Interviewer: The target is the low molecular weight protein-tyrosine-phosphatase from Streptomyces coelicolor.

Target sequence: MTYRVCFVCTGNICRSPMAEAVFRARVEDAGLGHLVEADSAGTGGWHEGEGADPRTEAVLADHGYGLDHAARQFQQSWFSRLDLVVALDAGHLRALRRLAPTERDAAKVRLLRSYDPAVAGGDLDVPDPYYGGRDGFEECLEMVEAASTGLLAAVREQVEGRAA

Starting minibinder: MREKAEEYVKELKKLVIELLKKGLGNDPEYKQIVKTYRKAKNSKIVPLILVYAWRGLYEVSELAKKNGLKNAKKTAEKLMEEVKKDAPKV

A model of the two together, with the target as the first chain:
């Protein structure tokens, strides 16, 4: 049984595919690829089947990350198979918790930046970079990378507890 | 809102034609603009039309900037601000 993490933004073409790619790389670098699976989805569905935004792809490639992505809408039924649902902003958090069929499933939804200790007490949103330039995508990557360190530590504790 | 979204695509088309007339038709960035314009034109739902219209205008503004086309850049940027007001989060 693997520990399953799903990153969620609105369209699943900018922020959440970026978070997926970064976190997957961290999991693989830690030797946890056999215990942890990562994917991503959107709260909306109108980009289904599309690849990531070219700017997401470019920023990831320039920083050494791989991504093979097709956008998809997050489904209520997925809560039963997911261990952690990582929302990219407060709006995503609220939407996913409203969608969750039980309070136990709602508790699976956490903000990505809540795992970044440098942001404690501050703004936990990853802003939508879509309507800006390349710099916004670079800033998004920096936020994702910083949060992924703490996220990996939290997930490692969960999977090492299971494996023991 | 469909009529408004279709007007944005029409304005994008005018800029695409302008860039072709300026001799940019073989530039890979111009070819990307044409692909984005076609996605906007062919989309069946208004939110997606707006998302692709904005992207096309952004790509126009970048190519125009690179080539010193001040009027095209300014026009694209004004339209980007208008589209953003109507467009969904992504």
């Amino acid at each position: 049984m693997t520990y399953r993490v799903c990153f969620v933004c609105t369209g699943n073409i900018c922020r959440s595919p970026m978070a997926e790619a970064v976190f997957r790389a961290r999991v693989e670098d830690a030797g946890l690829g056999h215990l942890v699976e990562a994917d991503s989805a959107g709260t909306g569905g109108w980009h289904e089947g599309e690849g990531a935004d070219p700017r997401t792809e470019a920023v990831l490639a320039d920083h050494g990350y791989g991504l093979d992505h097709a956008a998809r809408q997050f489904q209520q039924s997925w809560f039963s198979r997911l261990d952690l649902v990582v929302a990219l902003d407060a709006g995503h958090l609220r939407a996913l918790r409203r969608l969750a069929p039980t309070e136990r499933d709602a508790a699976k939804v956490r903000l990505l930046r809540s795992y970044d200790p440098a942001v404690a007490g501050g703004d936990l949103d990853v802003p939508d970079p879509y309507y800006g330039g390349r710099d916004g995508f670079e800033e998004c990557l920096e936020m994702v990378e910083a949060a992924s360190t703490g996220l990996l530590a939290a997930v490692r504790e969960q999977v090492e507890g299971r494996a023991a | 809102m469909r009529e408004k979204a279709e007007e944005y695509v029409k304005e994008l088309k005018k800029l695409v034609i302008e860039l072709l007339k300026k001799g940019l038709g073989n530039d890979p960035e111009y070819k990307q603009i044409v692909k984005t314009y076609r996605k906007a034109k062919n989309s069946k739902i208004v939110p997606l039309i707006l998302v692709y219209a904005w992207r096309g205008l952004y790509e126009v503004s970048e190519l125009a900037k690179k080539n010193g086309l001040k009027n095209a850049k300014k026009t694209a940027e004004k339209l980007m601000e208008e589209v953003k007001k109507d467009a969904p989060k992504v």

Designer: All structures and binding effects here come from computation, not measurement.

Interviewer: What does A64S do in the binder's third helix?

Designer: Predicted binding is essentially unchanged. Neither alanine nor serine makes steady contact with the target, and the starting design remains the baseline.

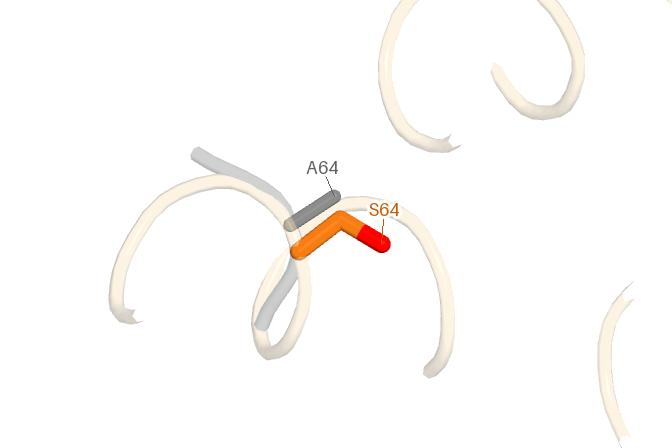
A64S has no target residue near enough to draw; close-ups show old side chains in gray, new ones in orange and target residues in blue. Each close-up shows one of several predicted models, with close polar atoms joined by dashes; some don't hold up in repeat predictions, and the text doesn't count them.

Interviewer: And V60I in helix 3 with E81K in helix 4?

Designer: That candidate comes out about level in the prediction. Contacts shift elsewhere, but neither position engages the target, and neither edit is kept.

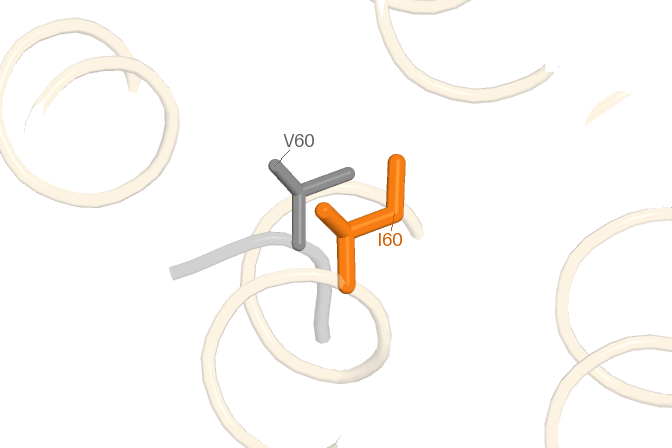
V60I, with no target residue nearby.

Interviewer: What about Y52K in helix 3 and T75I in helix 4?

Designer: A predicted gain, and both join the baseline. The tyrosine's hydrogen bond to target E50 becomes a lysine salt bridge, while binder W54 and Y58 settle against target R55. Position 75 makes no steady target contact, but neither edit is tried alone, so the credit stays open.

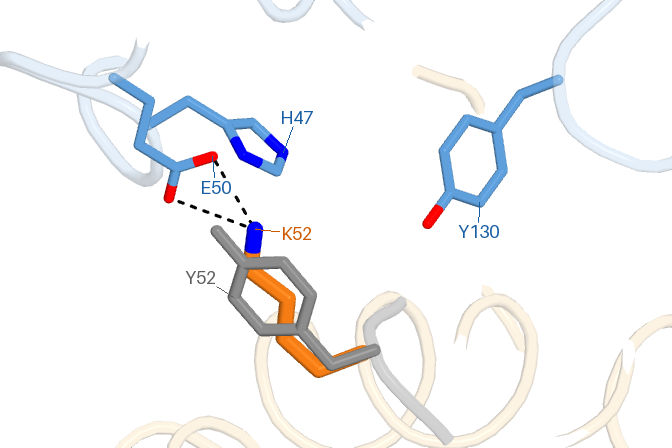
Y52K beside target H47, E50 and Y130.

Interviewer: How do E29M and K41L fare in helix 2?

Designer: They leave predicted binding about where it is. Both trade a charge for a hydrophobic side chain without engaging the target. The baseline stands.

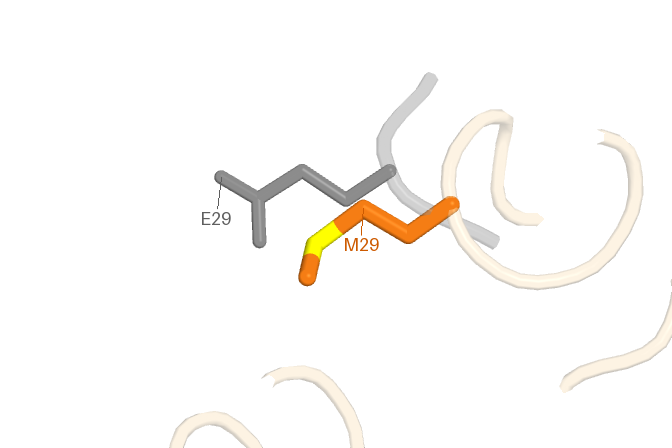
E29M, with no target residue in range.

Interviewer: And K35E, in the same helix?

Designer: Again a predicted tie, so it is dropped. Neither charge has a steady target partner, although binder P47 and P88 lose contact with target W46.

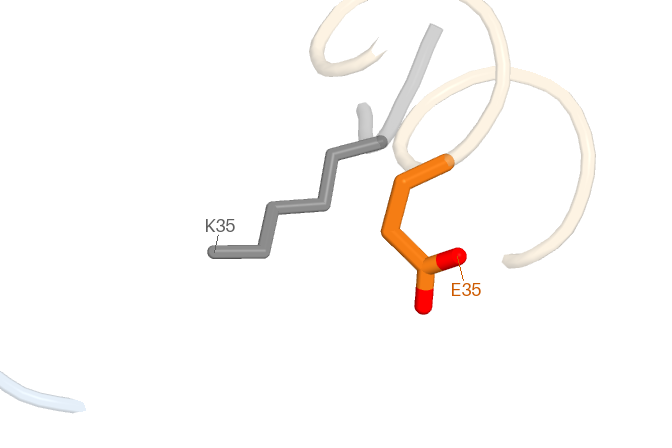
K35E, with no target residue close by.

Interviewer: Suppose K52Y and W54V in helix 3 accompany V90N at the C-terminus?

Designer: That is a large predicted loss, and none is kept. In the baseline, binder W54 lies against target R55, Y130 and Y131, and binder V90 against target I13 and both tyrosines. Shrinking one and making the other polar may weaken that hydrophobic packing, but the candidate cannot be placed reliably, so its contacts are unknown.

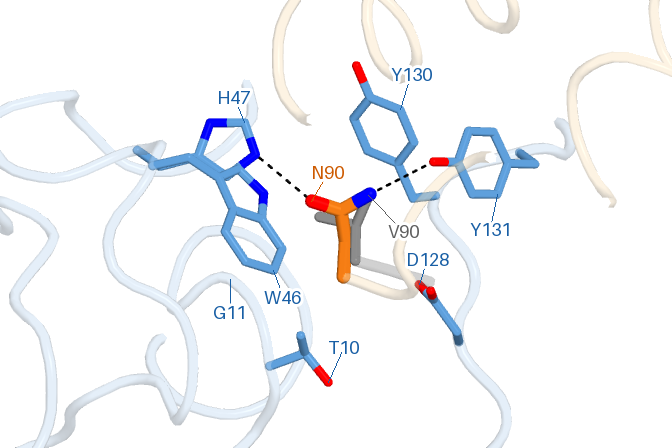
V90N among target T10, G11, D128, Y130 and Y131.

Interviewer: What happens with R2K in helix 1, V60I, and K89P in the terminal loop?

Designer: This candidate is predicted to bind more tightly and becomes the baseline. Positions 2 and 60 lack steady target contacts, and proline, like lysine, only grazes target T10, D128 and Y131. Proline might stiffen the loop, but the contacts don't explain the gain.

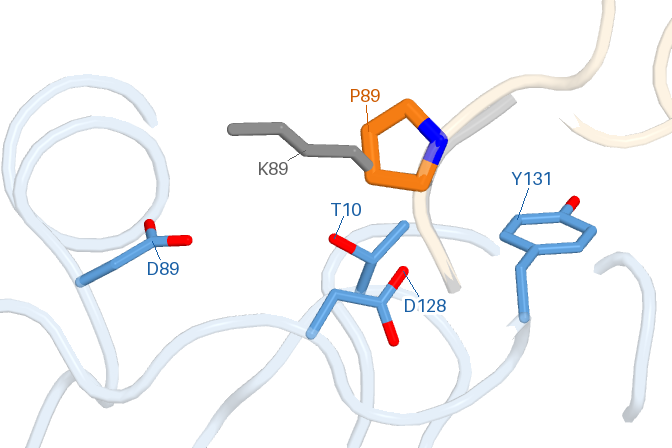
K89P near target T10, D89, D128 and Y131.

Interviewer: How about P47F, V51L and K52H, all in helix 3?

Designer: They come out far behind in the prediction and are discarded. Position 47 still meets target W46 and position 51 still meets target Y130, but histidine loses the bridge to target E50. Binder W54 also leaves Y130, and binder V90 loses its backbone bond to target G11. Extra bulk may disturb the fit, though no single edit can be blamed.

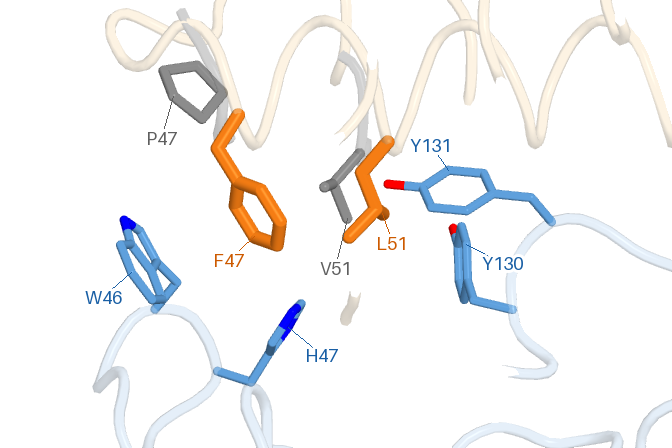
V51L and P47F with target W46, H47, Y130 and Y131.

Interviewer: And K84Y in helix 4 with V90R?

Designer: The pair is predicted to bind far worse, so the baseline holds. No trustworthy bound arrangement emerges. Beforehand, binder K84 rests on target Y131, while binder V90 combines hydrophobic packing with backbone hydrogen bonds to target T10, G11 and D128. A long, charged arginine may fit poorly there, though K84Y could contribute.

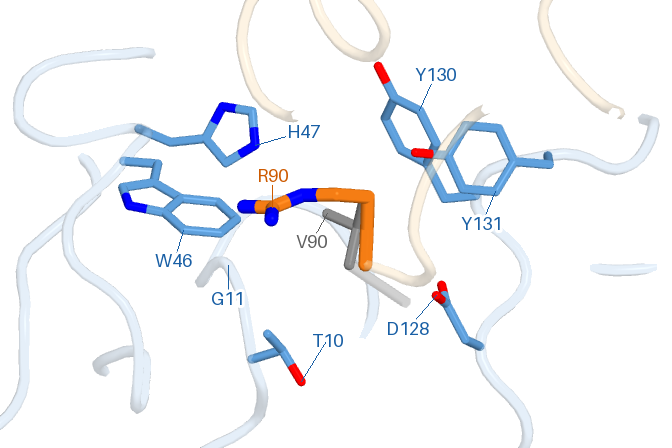
V90R among target T10, G11, D128, Y130 and Y131.

Interviewer: What do K13E in helix 1 and V51T do?

Designer: Together they are predicted to boost binding, and both carry forward. Threonine keeps valine's packing and backbone hydrogen bond with target Y130 and adds a hydrogen bond to target H47. It offers a hydroxyl in nearly the same shape, which probably matters more than position 13, where there is no steady target contact.

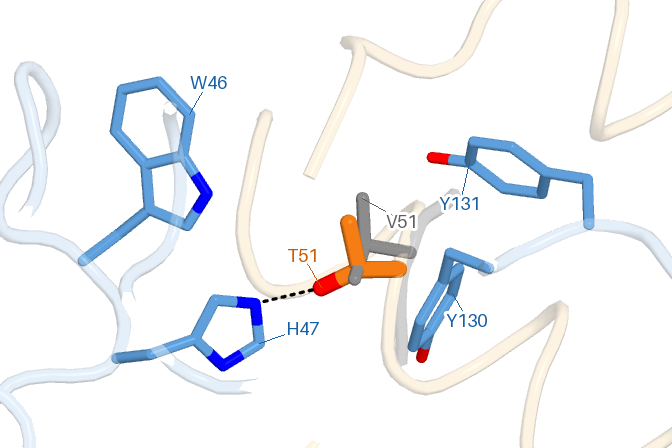
V51T beside target W46, H47, Y130 and Y131.

Interviewer: What if T51V comes with K78E in helix 4?

Designer: That candidate is predicted to bind more weakly and is set aside. The hydrogen bond to target H47 disappears, as do binder V90's backbone bonds to target T10 and G11. Position 78 has no steady target partner and K13E is still present, which points toward the threonine as the useful edit.

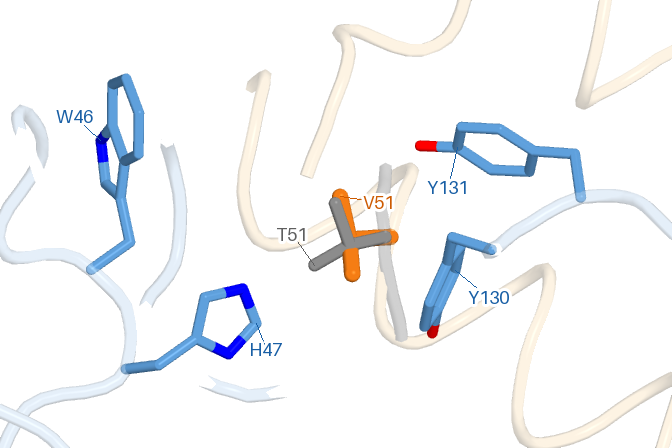
T51V beside target W46, H47, Y130 and Y131.

Interviewer: And K52L alone?

Designer: It comes out slightly ahead in the prediction and enters the baseline. Leucine gives up the salt bridge to target E50 and merely brushes target Y130, but binder R55 now pairs with E50. The lysine's charge seems dispensable, perhaps because that arginine can take over.

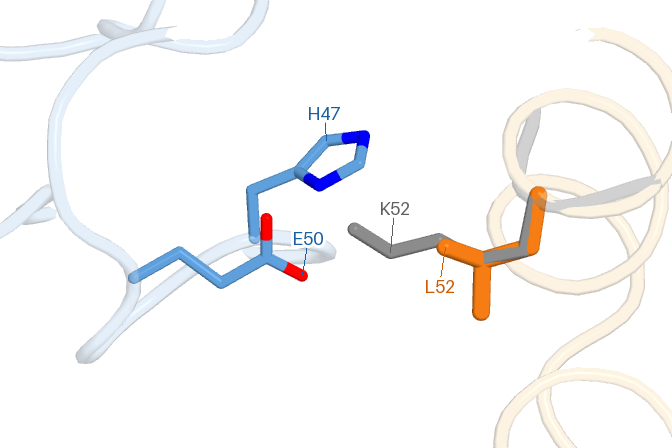
K52L near target H47 and E50.

Interviewer: How does the combination of K2R, I33V in helix 2, and T51V fare?

Designer: It brings a large predicted loss, leaving the baseline unchanged. Valine again cannot hydrogen-bond to target H47. Binder P47 and L48 also come away from target W46, and L48 from H47. Positions 2 and 33 make no steady target contact, though effects on the binder's fold remain possible.

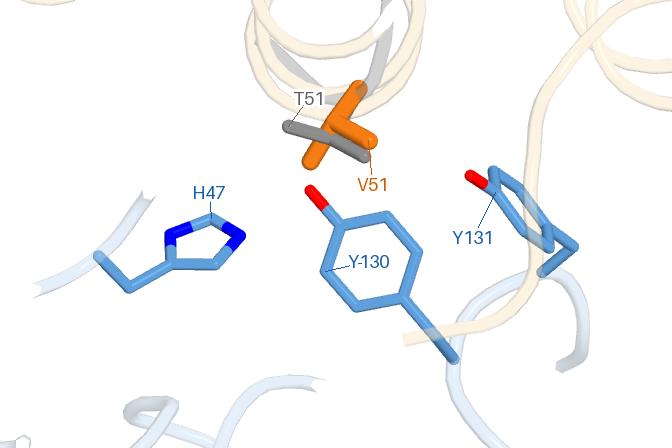
T51V with target H47, Y130 and Y131.

Interviewer: What about P89K by itself?

Designer: Predicted binding hardly moves, so proline stays. Where proline only skims the surface, lysine forms a salt bridge with target D89 but also approaches the positive target R15, so attraction and repulsion may cancel. This also cautions against crediting proline alone for the earlier gain.

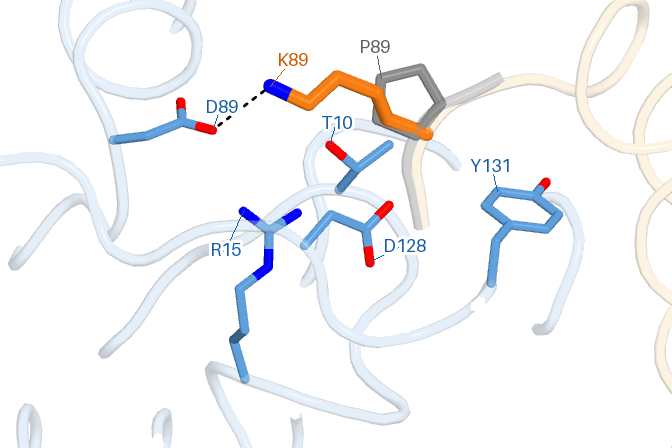
P89K near target T10, R15, D89, D128 and Y131.

Interviewer: And T51I and Y58H in helix 3, with P88Y in the terminal loop?

Designer: They are predicted to diminish binding sharply and are not kept. They alter the threonine bonded to target H47, the tyrosine lying against target R55, and the proline that touches target W46 and bonds through its backbone to target Y131. The modelled complex is too uncertain to say what replaces those contacts.

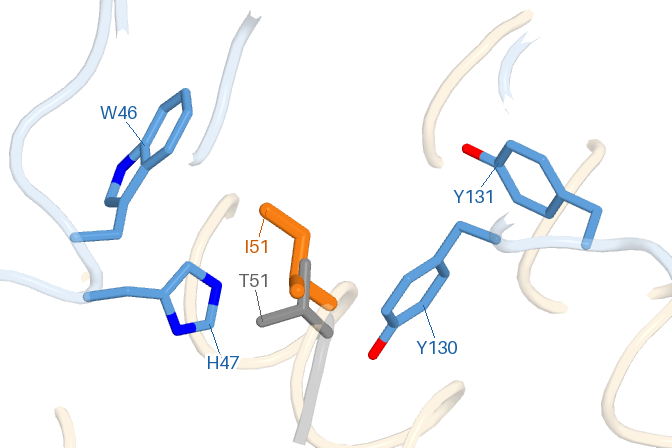
T51I beside target W46, H47, Y130 and Y131.

Interviewer: What does T51I do with just K2R?

Designer: That candidate also falls far behind in the prediction and is dropped. Isoleucine keeps the contacts with target Y130 and reaches target W46, but loses the hydrogen bond to target H47, while binder L48 parts from W46 and H47. With position 2 still off the interface, the likely lesson is that hydrophobic bulk cannot replace the hydroxyl.

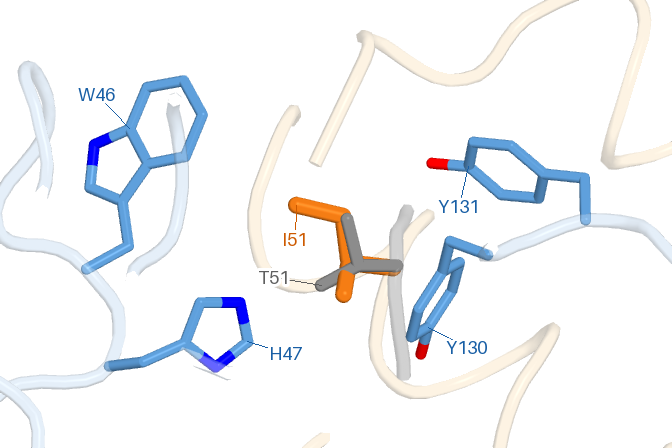
T51I with target W46, H47, Y130 and Y131.

Interviewer: Which design is best overall?

Designer: The baseline carrying R2K, K13E, V51T, Y52L, V60I, T75I and K89P. It is predicted to bind far better than the start, with moderate confidence in the modelled interface.

Final sequence: MKEKAEEYVKELEKLVIELLKKGLGNDPEYKQIVKTYRKAKNSKIVPLILTLAWRGLYEISELAKKNGLKNAKKIAEKLMEEVKKDAPPV

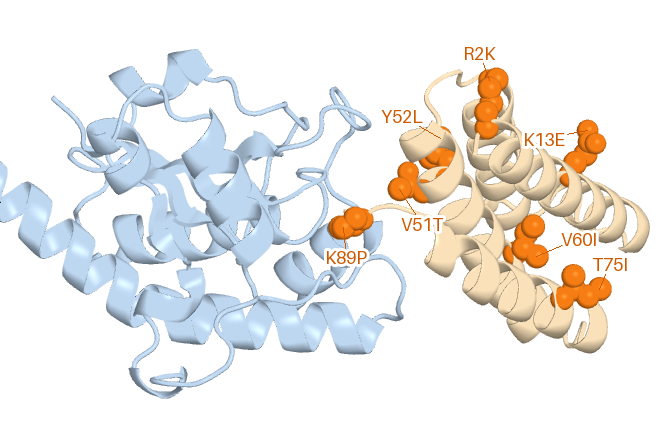
The final complex, with the target pale blue, the binder pale orange and side chains that differ from the start as orange spheres.

Interviewer: So what does this target want from a binder?

Designer: The predictions favor covering its aromatic loop residues with helix 3 and the C-terminal end. Binder P47, L48 and P88 meet target W46, binder W54 spans target Y130 and Y131, and binder K84 and A87 also touch Y131.

At binder position 51 they favor a small side chain that can hydrogen-bond to target H47: candidates replacing threonine with valine or isoleucine all fall behind. Position 52 accepts leucine, with binder R55 supplying the positive charge for target E50 and D53, while binder Y58 lays its ring against target R55. Position 90 appears to suit a compact hydrophobic residue, nestled against target I13, Y130 and Y131 with its backbone bonded to target T10, G11 and D128.

The predictions disfavor added bulk at binder positions 47, 51 and 88, shrinking W54, and a polar or charged side chain at 90, although each warning rests on combined edits. Candidates edited only away from the interface show little predicted change.